Biochemist: Which surface does this 66-residue minibinder cover on its target, a bacterial NHLP leader peptide family natural product?

The target is MNNPLAKAIMRACSEPEYRARLINNPRKALEEEGIQVPEDVNVVIHESSEDVLRVVLPCMTAGLPDKSKEPFFGAVKDAPAGLGMEWRENLLVAEGRIDSTTAPALKRELLRAFWDVDLDLSHITFLSSAGLSALLAGQKHLQENDCKLRLLDVPEVINNVLEIAGFSEIFEMVDRSALESMSYLAGSEAPFLSAGPGTPFLVTGWGPPCS

The starting binder is SNYNFLVVREGDQLILFLKVRGRVNTYRVKARHAKHMYEFLMDKYEDDPKAQAVIRRAYAVMKQLQ

Modelled complex:
Amino acid sequence: MNNPLAKAIMRACSEPEYRARLINNPRKALEEEGIQVPEDVNVVIHESSEDVLRVVLPCMTAGLPDKSKEPFFGAVKDAPAGLGMEWRENLLVAEGRIDSTTAPALKRELLRAFWDVDLDLSHITFLSSAGLSALLAGQKHLQENDCKLRLLDVPEVINNVLEIAGFSEIFEMVDRSALESMSYLAGSEAPFLSAGPGTPFLVTGWGPPCS
Amino acid sequence: SNYNFLVVREGDQLILFLKVRGRVNTYRVKARHAKHMYEFLMDKYEDDPKAQAVIRRAYAVMKQLQ
Repeated sequence: MNNPLAKAIMRACSEPEYRARLINNPRKALEEEGIQVPEDVNVVIHESSEDVLRVVLPCMTAGLPDKSKEPFFGAVKDAPAGLGMEWRENLLVAEGRIDSTTAPALKRELLRAFWDVDLDLSHITFLSSAGLSALLAGQKHLQENDCKLRLLDVPEVINNVLEIAGFSEIFEMVDRSALESMSYLAGSEAPFLSAGPGTPFLVTGWGPPCS
Repeated sequence: SNYNFLVVREGDQLILFLKVRGRVNTYRVKARHAKHMYEFLMDKYEDDPKAQAVIRRAYAVMKQLQ
């Protein structure tokens, strides 16, 4: 093990006094292990805990997008060739082509939803008339169940297809950046999710772990 | 623990915070549609019996909040 950072981390896991120094003054604690941190680099130490998940992300370089292309693998069962789909909570992410051979699968996934769906189209490269029919069927299904469909990050080429076909005003289209701005304004409402009757303060569903 | 849940009712919606393998995901659904969300999640986690057990307990609570 010739990694001095790994040695420092292992020491922090076995020596409480060193761990405290590492948290309180990371630069000096790392220097104790022979690690010289450049002056223009900030060191931040985060502890994980049972009820707090901490995620460390790689540094973004030079403002260029990281070309980490995660292909969609198997999140949606029996996905057809040419269209990858994955449910991420209430978000449906789609990549590839929505044409006559793939549109039935998109329709099938939308018809499974009984919640408000954001459909991320940012990686869709083609939309046929069969695809338009699938989106309309999905919208009708959701509306019939008091839910809504929002098309997220629609590429310009797809938006042009929607406008030419006369459907641009039928679908709610939203950019992700606008949602991020609005979520800051609404994000403080989680602890006060409902001030009306039946508010969450009367119910705690954090049940014991299943054994 | 790596498997847990919390259900919160917000008006006519249920918000499920579901912890599976230490990761928490948040799901929203109309309270009257809780069964559909349950079936979706049971299918999604068909290979994780501990997740399925937690989802069953979460669904029992969602039914009480309907």

Structural biologist: An aromatic patch of target Trp87, Phe114 and Trp115, bordered by Glu89, Arg112 and Asp146. The binder's third strand and first helix lie there, while its N-terminal stretch meets the target's C-terminal tail. All structures and binding effects here are computed, not measured, and may be mistaken.

Biochemist: The first round tries V29L, where the binder's third strand rests against target Trp115. How is the favourability of binding affected?

Structural biologist: It is predicted to go down. No reliable pose emerges, but leucine may fit this spot less well than the smaller, strand-favouring valine.

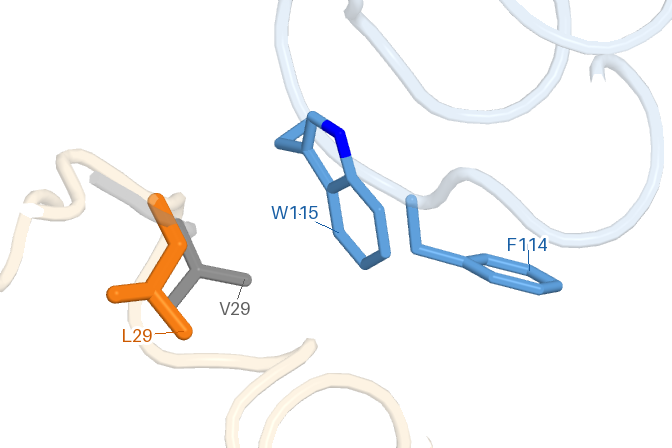
V29L near target Phe114 and Trp115, with the old side chain gray, the new one orange and target residues blue. Each close-up shows one of several predicted models, with close polar atoms joined by dashes; a bond that most other predictions lack is treated as absent in the text.

Biochemist: Binder Gly11, in a loop, has no lasting contact, and Lys44, in the first helix, grazes target Trp87. Does G11D/K44R weaken or strengthen association?

Structural biologist: It weakens the predicted association. The variant's placement is uncertain, and neither mutation can be blamed alone.

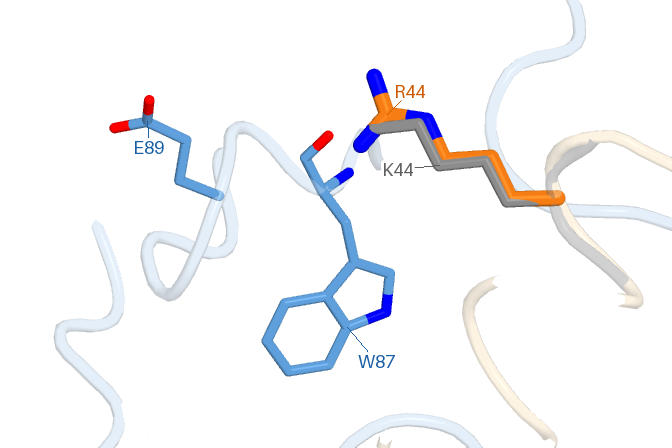
K44R beside target Trp87 and Glu89.

Biochemist: Binder His33, in a loop, touches target Phe114 and hydrogen-bonds to the Asn145 backbone; Ala53 brushes target Cys210. Would you expect H33Q/A53M to loosen the hold?

Structural biologist: Yes, the modelled hold loosens, with no dependable pose. Losing the ring against Phe114 could matter, though methionine may contribute.

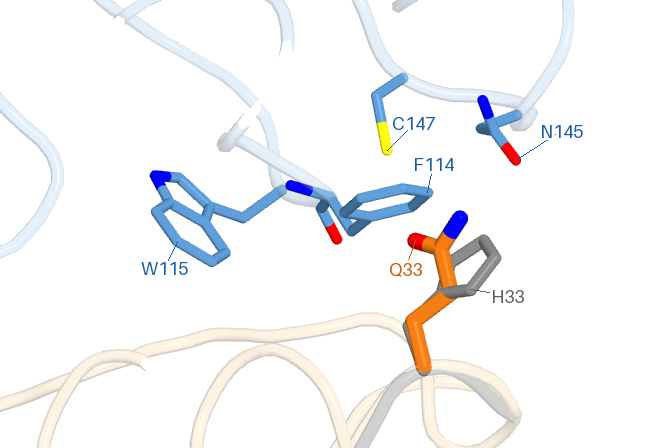
H33Q with target Phe114, Trp115, Asn145 and Cys147.

Biochemist: Val54, in the binder's second helix, only skims target Cys210. Characterise the outcome of V54A.

Structural biologist: Improved predicted binding, making this the best design so far. The pose shifts and alanine has no stable target contact, so the contacts don't explain the gain.

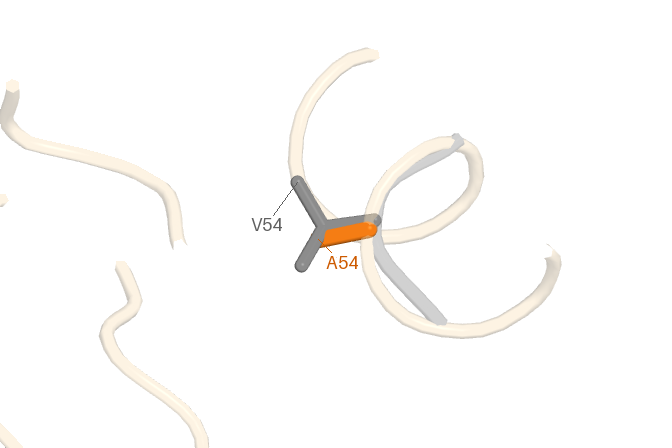
V54A, with no target residue close enough to draw.

Biochemist: Binder Phe40, in the first helix, lies against target Trp87, Arg112 and Trp115; Leu65 is off the interface. With V54A kept, is F40L/L65A bad news?

Structural biologist: Yes, predicted binding suffers badly, and the pose is unresolved. Leucine probably cannot replace a broad ring among tryptophans, although trimming Leu65 could also hurt.

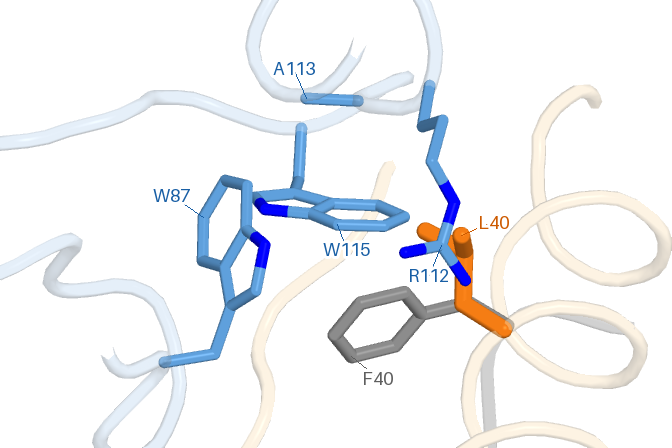
F40L among target Trp87, Arg112, Ala113 and Trp115.

Biochemist: Arg28, on the binder's third strand, makes a backbone hydrogen bond to target Asn90. How does R28Q affect the favourability of binding?

Structural biologist: It drops sharply in the prediction, leaving no trustworthy pose. Glutamine could make the same backbone bond, so arginine's charge or reach presumably matters beyond that contact.

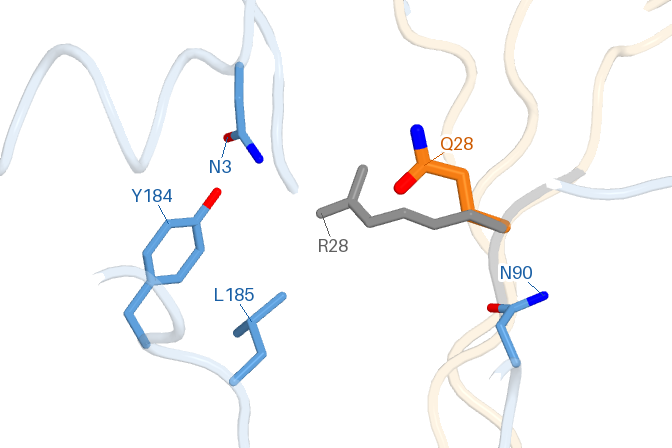
R28Q with target Asn3, Asn90, Tyr184 and Leu185.

Biochemist: Binder Tyr27, on that strand, leans on target Glu89, while Val7 lacks a regular partner. Does V7Y/Y27M weaken or strengthen association?

Structural biologist: It greatly weakens the computed association. New contacts are uncertain; the lost ring at 27 or the added bulk in the first strand could be responsible.

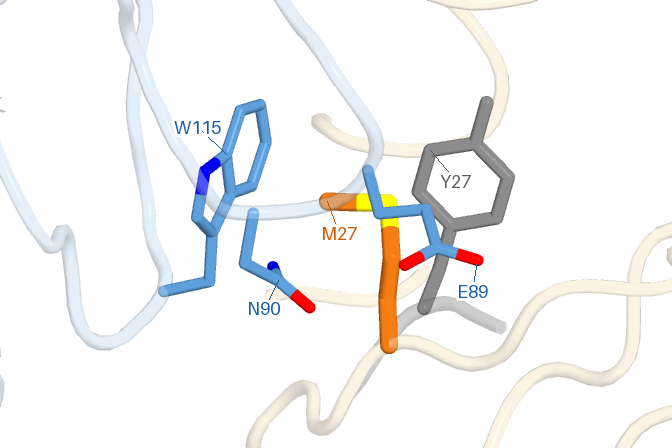
Y27M near target Glu89, Asn90 and Trp115.

Biochemist: In the binder's opening loop, Asn4 touches target Trp206, and Leu6 now meets target Phe192. Would N4I/L6I loosen the hold?

Structural biologist: Yes, it is expected to loosen. With no convincing pose, I can only infer that two branched, hydrophobic isoleucines suit this loop poorly.

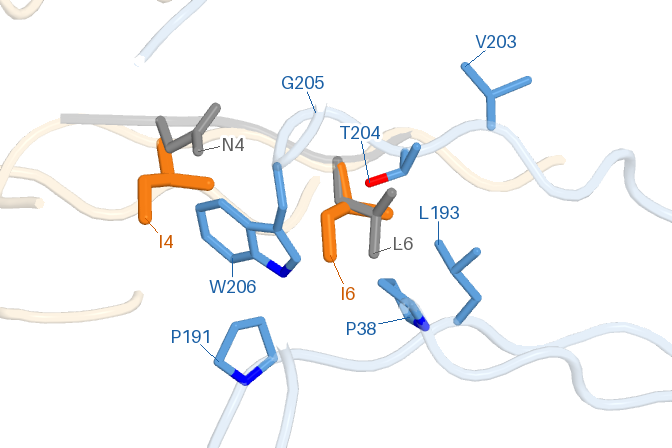
N4I/L6I with target residues including Leu193, Gly205 and Trp206.

Biochemist: Y27R/V61L replaces the binder's tyrosine against target Glu89 and a second-helix valine outside the interface. Characterise the outcome.

Structural biologist: Severely impaired binding is predicted, without a settled pose. Arginine might seem a natural partner for glutamate, but no benefit shows alongside V61L.

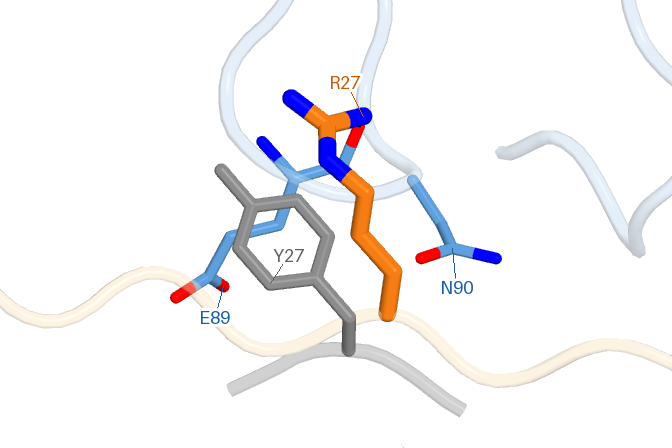
Y27R beside target Glu89 and Asn90.

Biochemist: Y27R/H36E pairs that same mutation with replacing binder His36, which meets target Phe114 from the first helix. Is that bad news?

Structural biologist: Yes, predicted binding suffers heavily, and the binder cannot be placed reliably. Every variant lacking Tyr27 fares much worse, suggesting its ring matters, though each carries a second mutation.

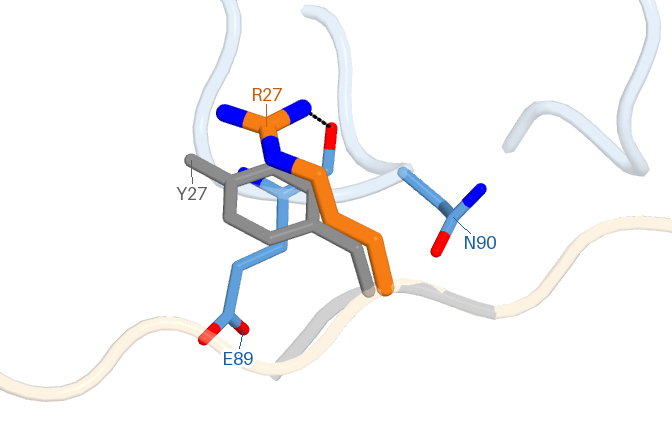
Y27R with target Glu89 and Asn90.

Biochemist: Binder Arg21 sits in a loop without a persistent target contact. What does R21E do to the favourability of binding?

Structural biologist: It is essentially unaffected in the prediction, so Arg21 stays. The pose differs, but glutamate also finds no partner, which may explain the tolerance.

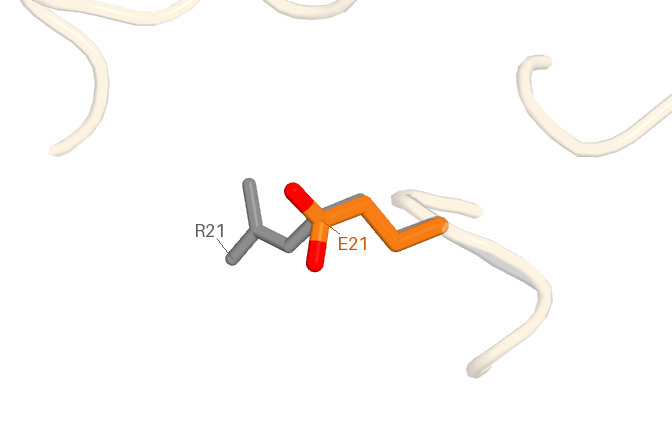
R21E, with no target residue within drawing range.

Biochemist: Binder Tyr3 has no stable contact, and Asn25, on the third strand, touches target Glu89. Does Y3E/N25E weaken or strengthen association?

Structural biologist: It strengthens the predicted association, and both mutations join the best design so far. In a shifted pose, Glu3 has no partner and Glu25 still meets Glu89. Those like charges don't explain the gain.

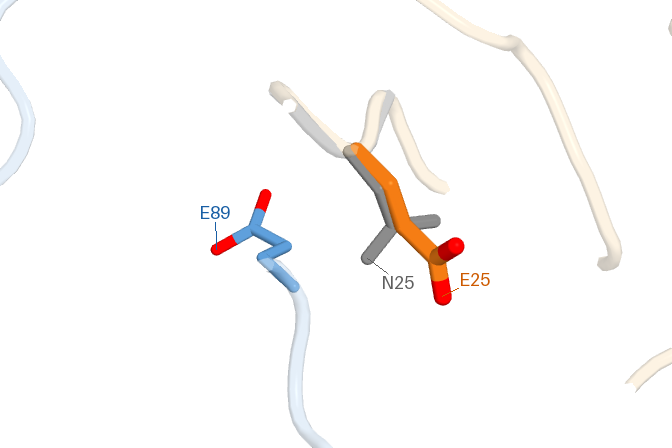
N25E next to target Glu89.

Biochemist: Arg23, on the binder's third strand, grazes target Phe73. Would you expect R23L to loosen the hold?

Structural biologist: No, the modelled hold is about unchanged, and Arg23 stays. The pose shifts and leucine brushes target Lys67, suggesting a peripheral position.

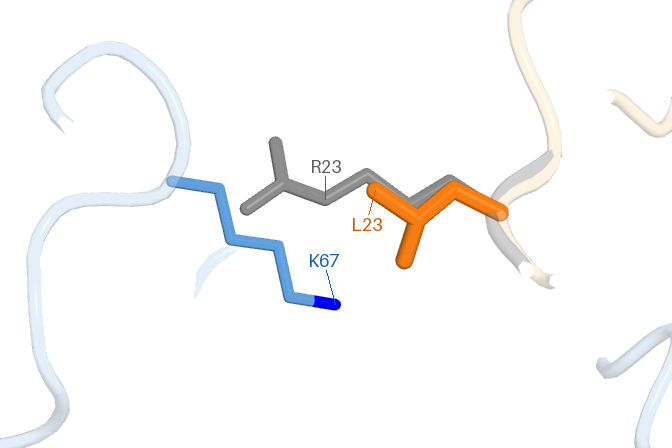
R23L near target Lys67.

Biochemist: E3Y returns the binder's unpartnered Glu3 to tyrosine while keeping Glu25. Characterise that round.

Structural biologist: Impaired predicted binding. Tyr3 makes no lasting contact, though the pose shifts and binder Phe5 reaches target Gly205. This isolates a benefit from Glu3, perhaps through charge or loop shape.

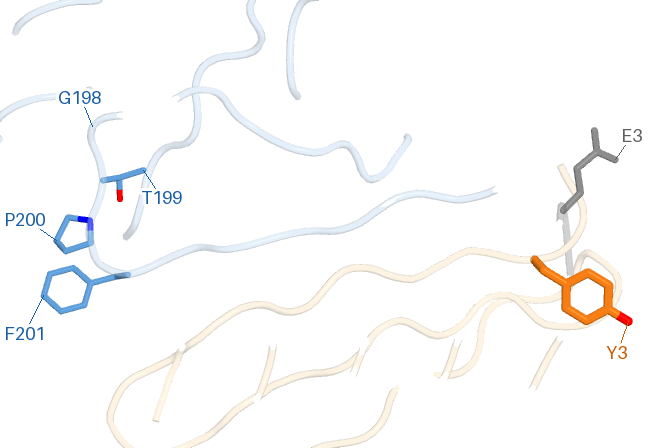
E3Y with target Gly198, Thr199, Pro200 and Phe201.

Biochemist: Neither Glu3 nor Lys35, in the binder's first helix, consistently touches the target. Is E3Y/K35E bad news?

Structural biologist: Yes, computed binding suffers. The pose is different, with neither new residue engaged. Adding negative charge at 35 apparently doesn't make up for losing it at 3.

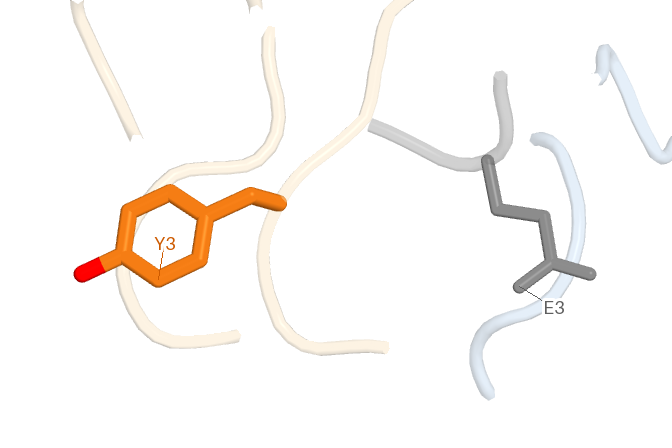
E3Y, with no target residue near enough to show.

Biochemist: Binder Asn2, like Glu3, lacks a regular target partner. How does N2D/E3D affect the favourability of binding?

Structural biologist: It is predicted to stay about level, so neither mutation is kept. The pose shifts, with both aspartates unengaged. Either acidic residue may serve at position 3.

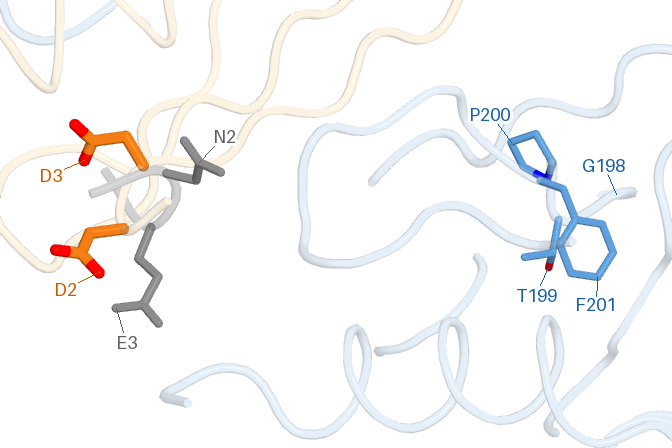
N2D/E3D with target Gly198, Thr199, Pro200 and Phe201.

Biochemist: In the best design so far, Phe5 has no stable contact and Leu6 rests on target Phe201. Does F5P/L6E weaken or strengthen association?

Structural biologist: It greatly strengthens the predicted association, and both are carried forward. The pose shifts, and neither Pro5 nor Glu6 holds the target. A less hydrophobic loop may avoid competing arrangements with the target's tail, but the mutations' shares cannot be separated.

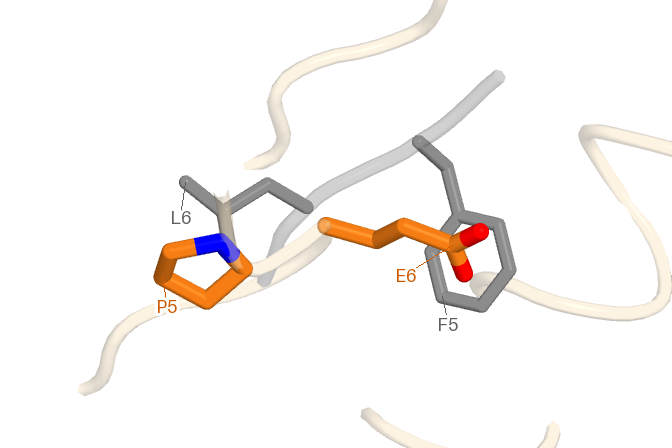
F5P/L6E, with no target residue close enough to appear.

Biochemist: On the binder's third strand, Glu25 meets target Glu89 and Lys30 meets target Asp146. Would E25K/K30Q loosen the hold?

Structural biologist: Yes, the predicted hold loosens considerably. In a shifted pose, Lys25 still touches Glu89, and Gln30 hydrogen-bonds to the Asp146 backbone. Losing the positive charge beside Asp146 is a plausible cause, though E25K may contribute.

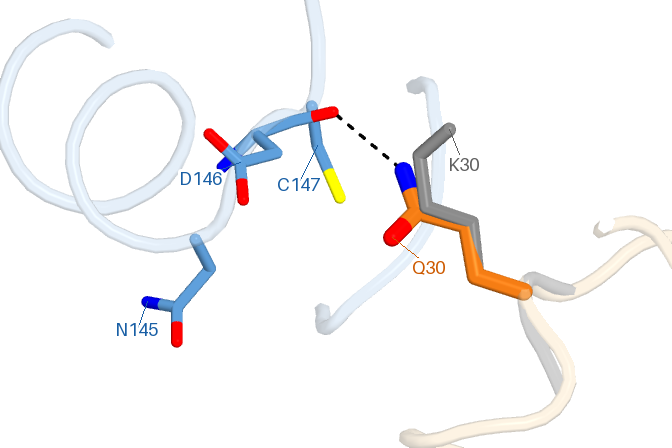
K30Q beside target Asn145, Asp146 and Cys147.

Biochemist: Which design comes out best overall?

Structural biologist: The one carrying Y3E/F5P/L6E/N25E/V54A, with a confidently modelled interface and far better predicted binding than the start.

Its sequence is SNENPEVVREGDQLILFLKVRGRVETYRVKARHAKHMYEFLMDKYEDDPKAQAAIRRAYAVMKQLQ

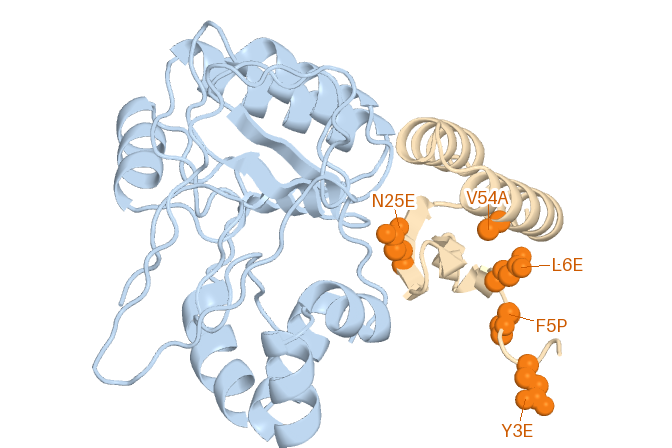
The whole final complex, with the target pale blue, the binder pale orange and side chains that differ from the start as orange spheres.

Biochemist: So what does this target want from a binder?

Structural biologist: The predictions favour a strand, loop and helix fitted around the aromatic patch. On the strand, binder Thr26 and Arg28 make backbone hydrogen bonds to target Glu89 and Asn90. Binder Glu25 and aromatic Tyr27 lie against Glu89, compact Val29 meets target Trp115, and positive Lys30 and Arg32 face target Asp146.

Binder His33 and His36 bring rings to target Phe114, while Arg32 and His33 hydrogen-bond to the backbone of target Asn145. Hydrophobic Met37 and Phe40 cover target Trp115, with Phe40 also reaching Trp87, whose backbone bonds to binder Lys44. Acidic binder Asp43 forms salt bridges with target Lys77 and Arg112, and binder Glu46 also pairs with Lys77.

Outside that interface, the predictions favour alanine at 54 and an acidic, less hydrophobic N-terminal loop, with no need to grip the target's tail. They argue against leucine at 29, glutamine at 28 and tyrosine at 3. Less certainly, since those mutations come in pairs, they also warn against removing the binder's interface rings or the charge at Lys30.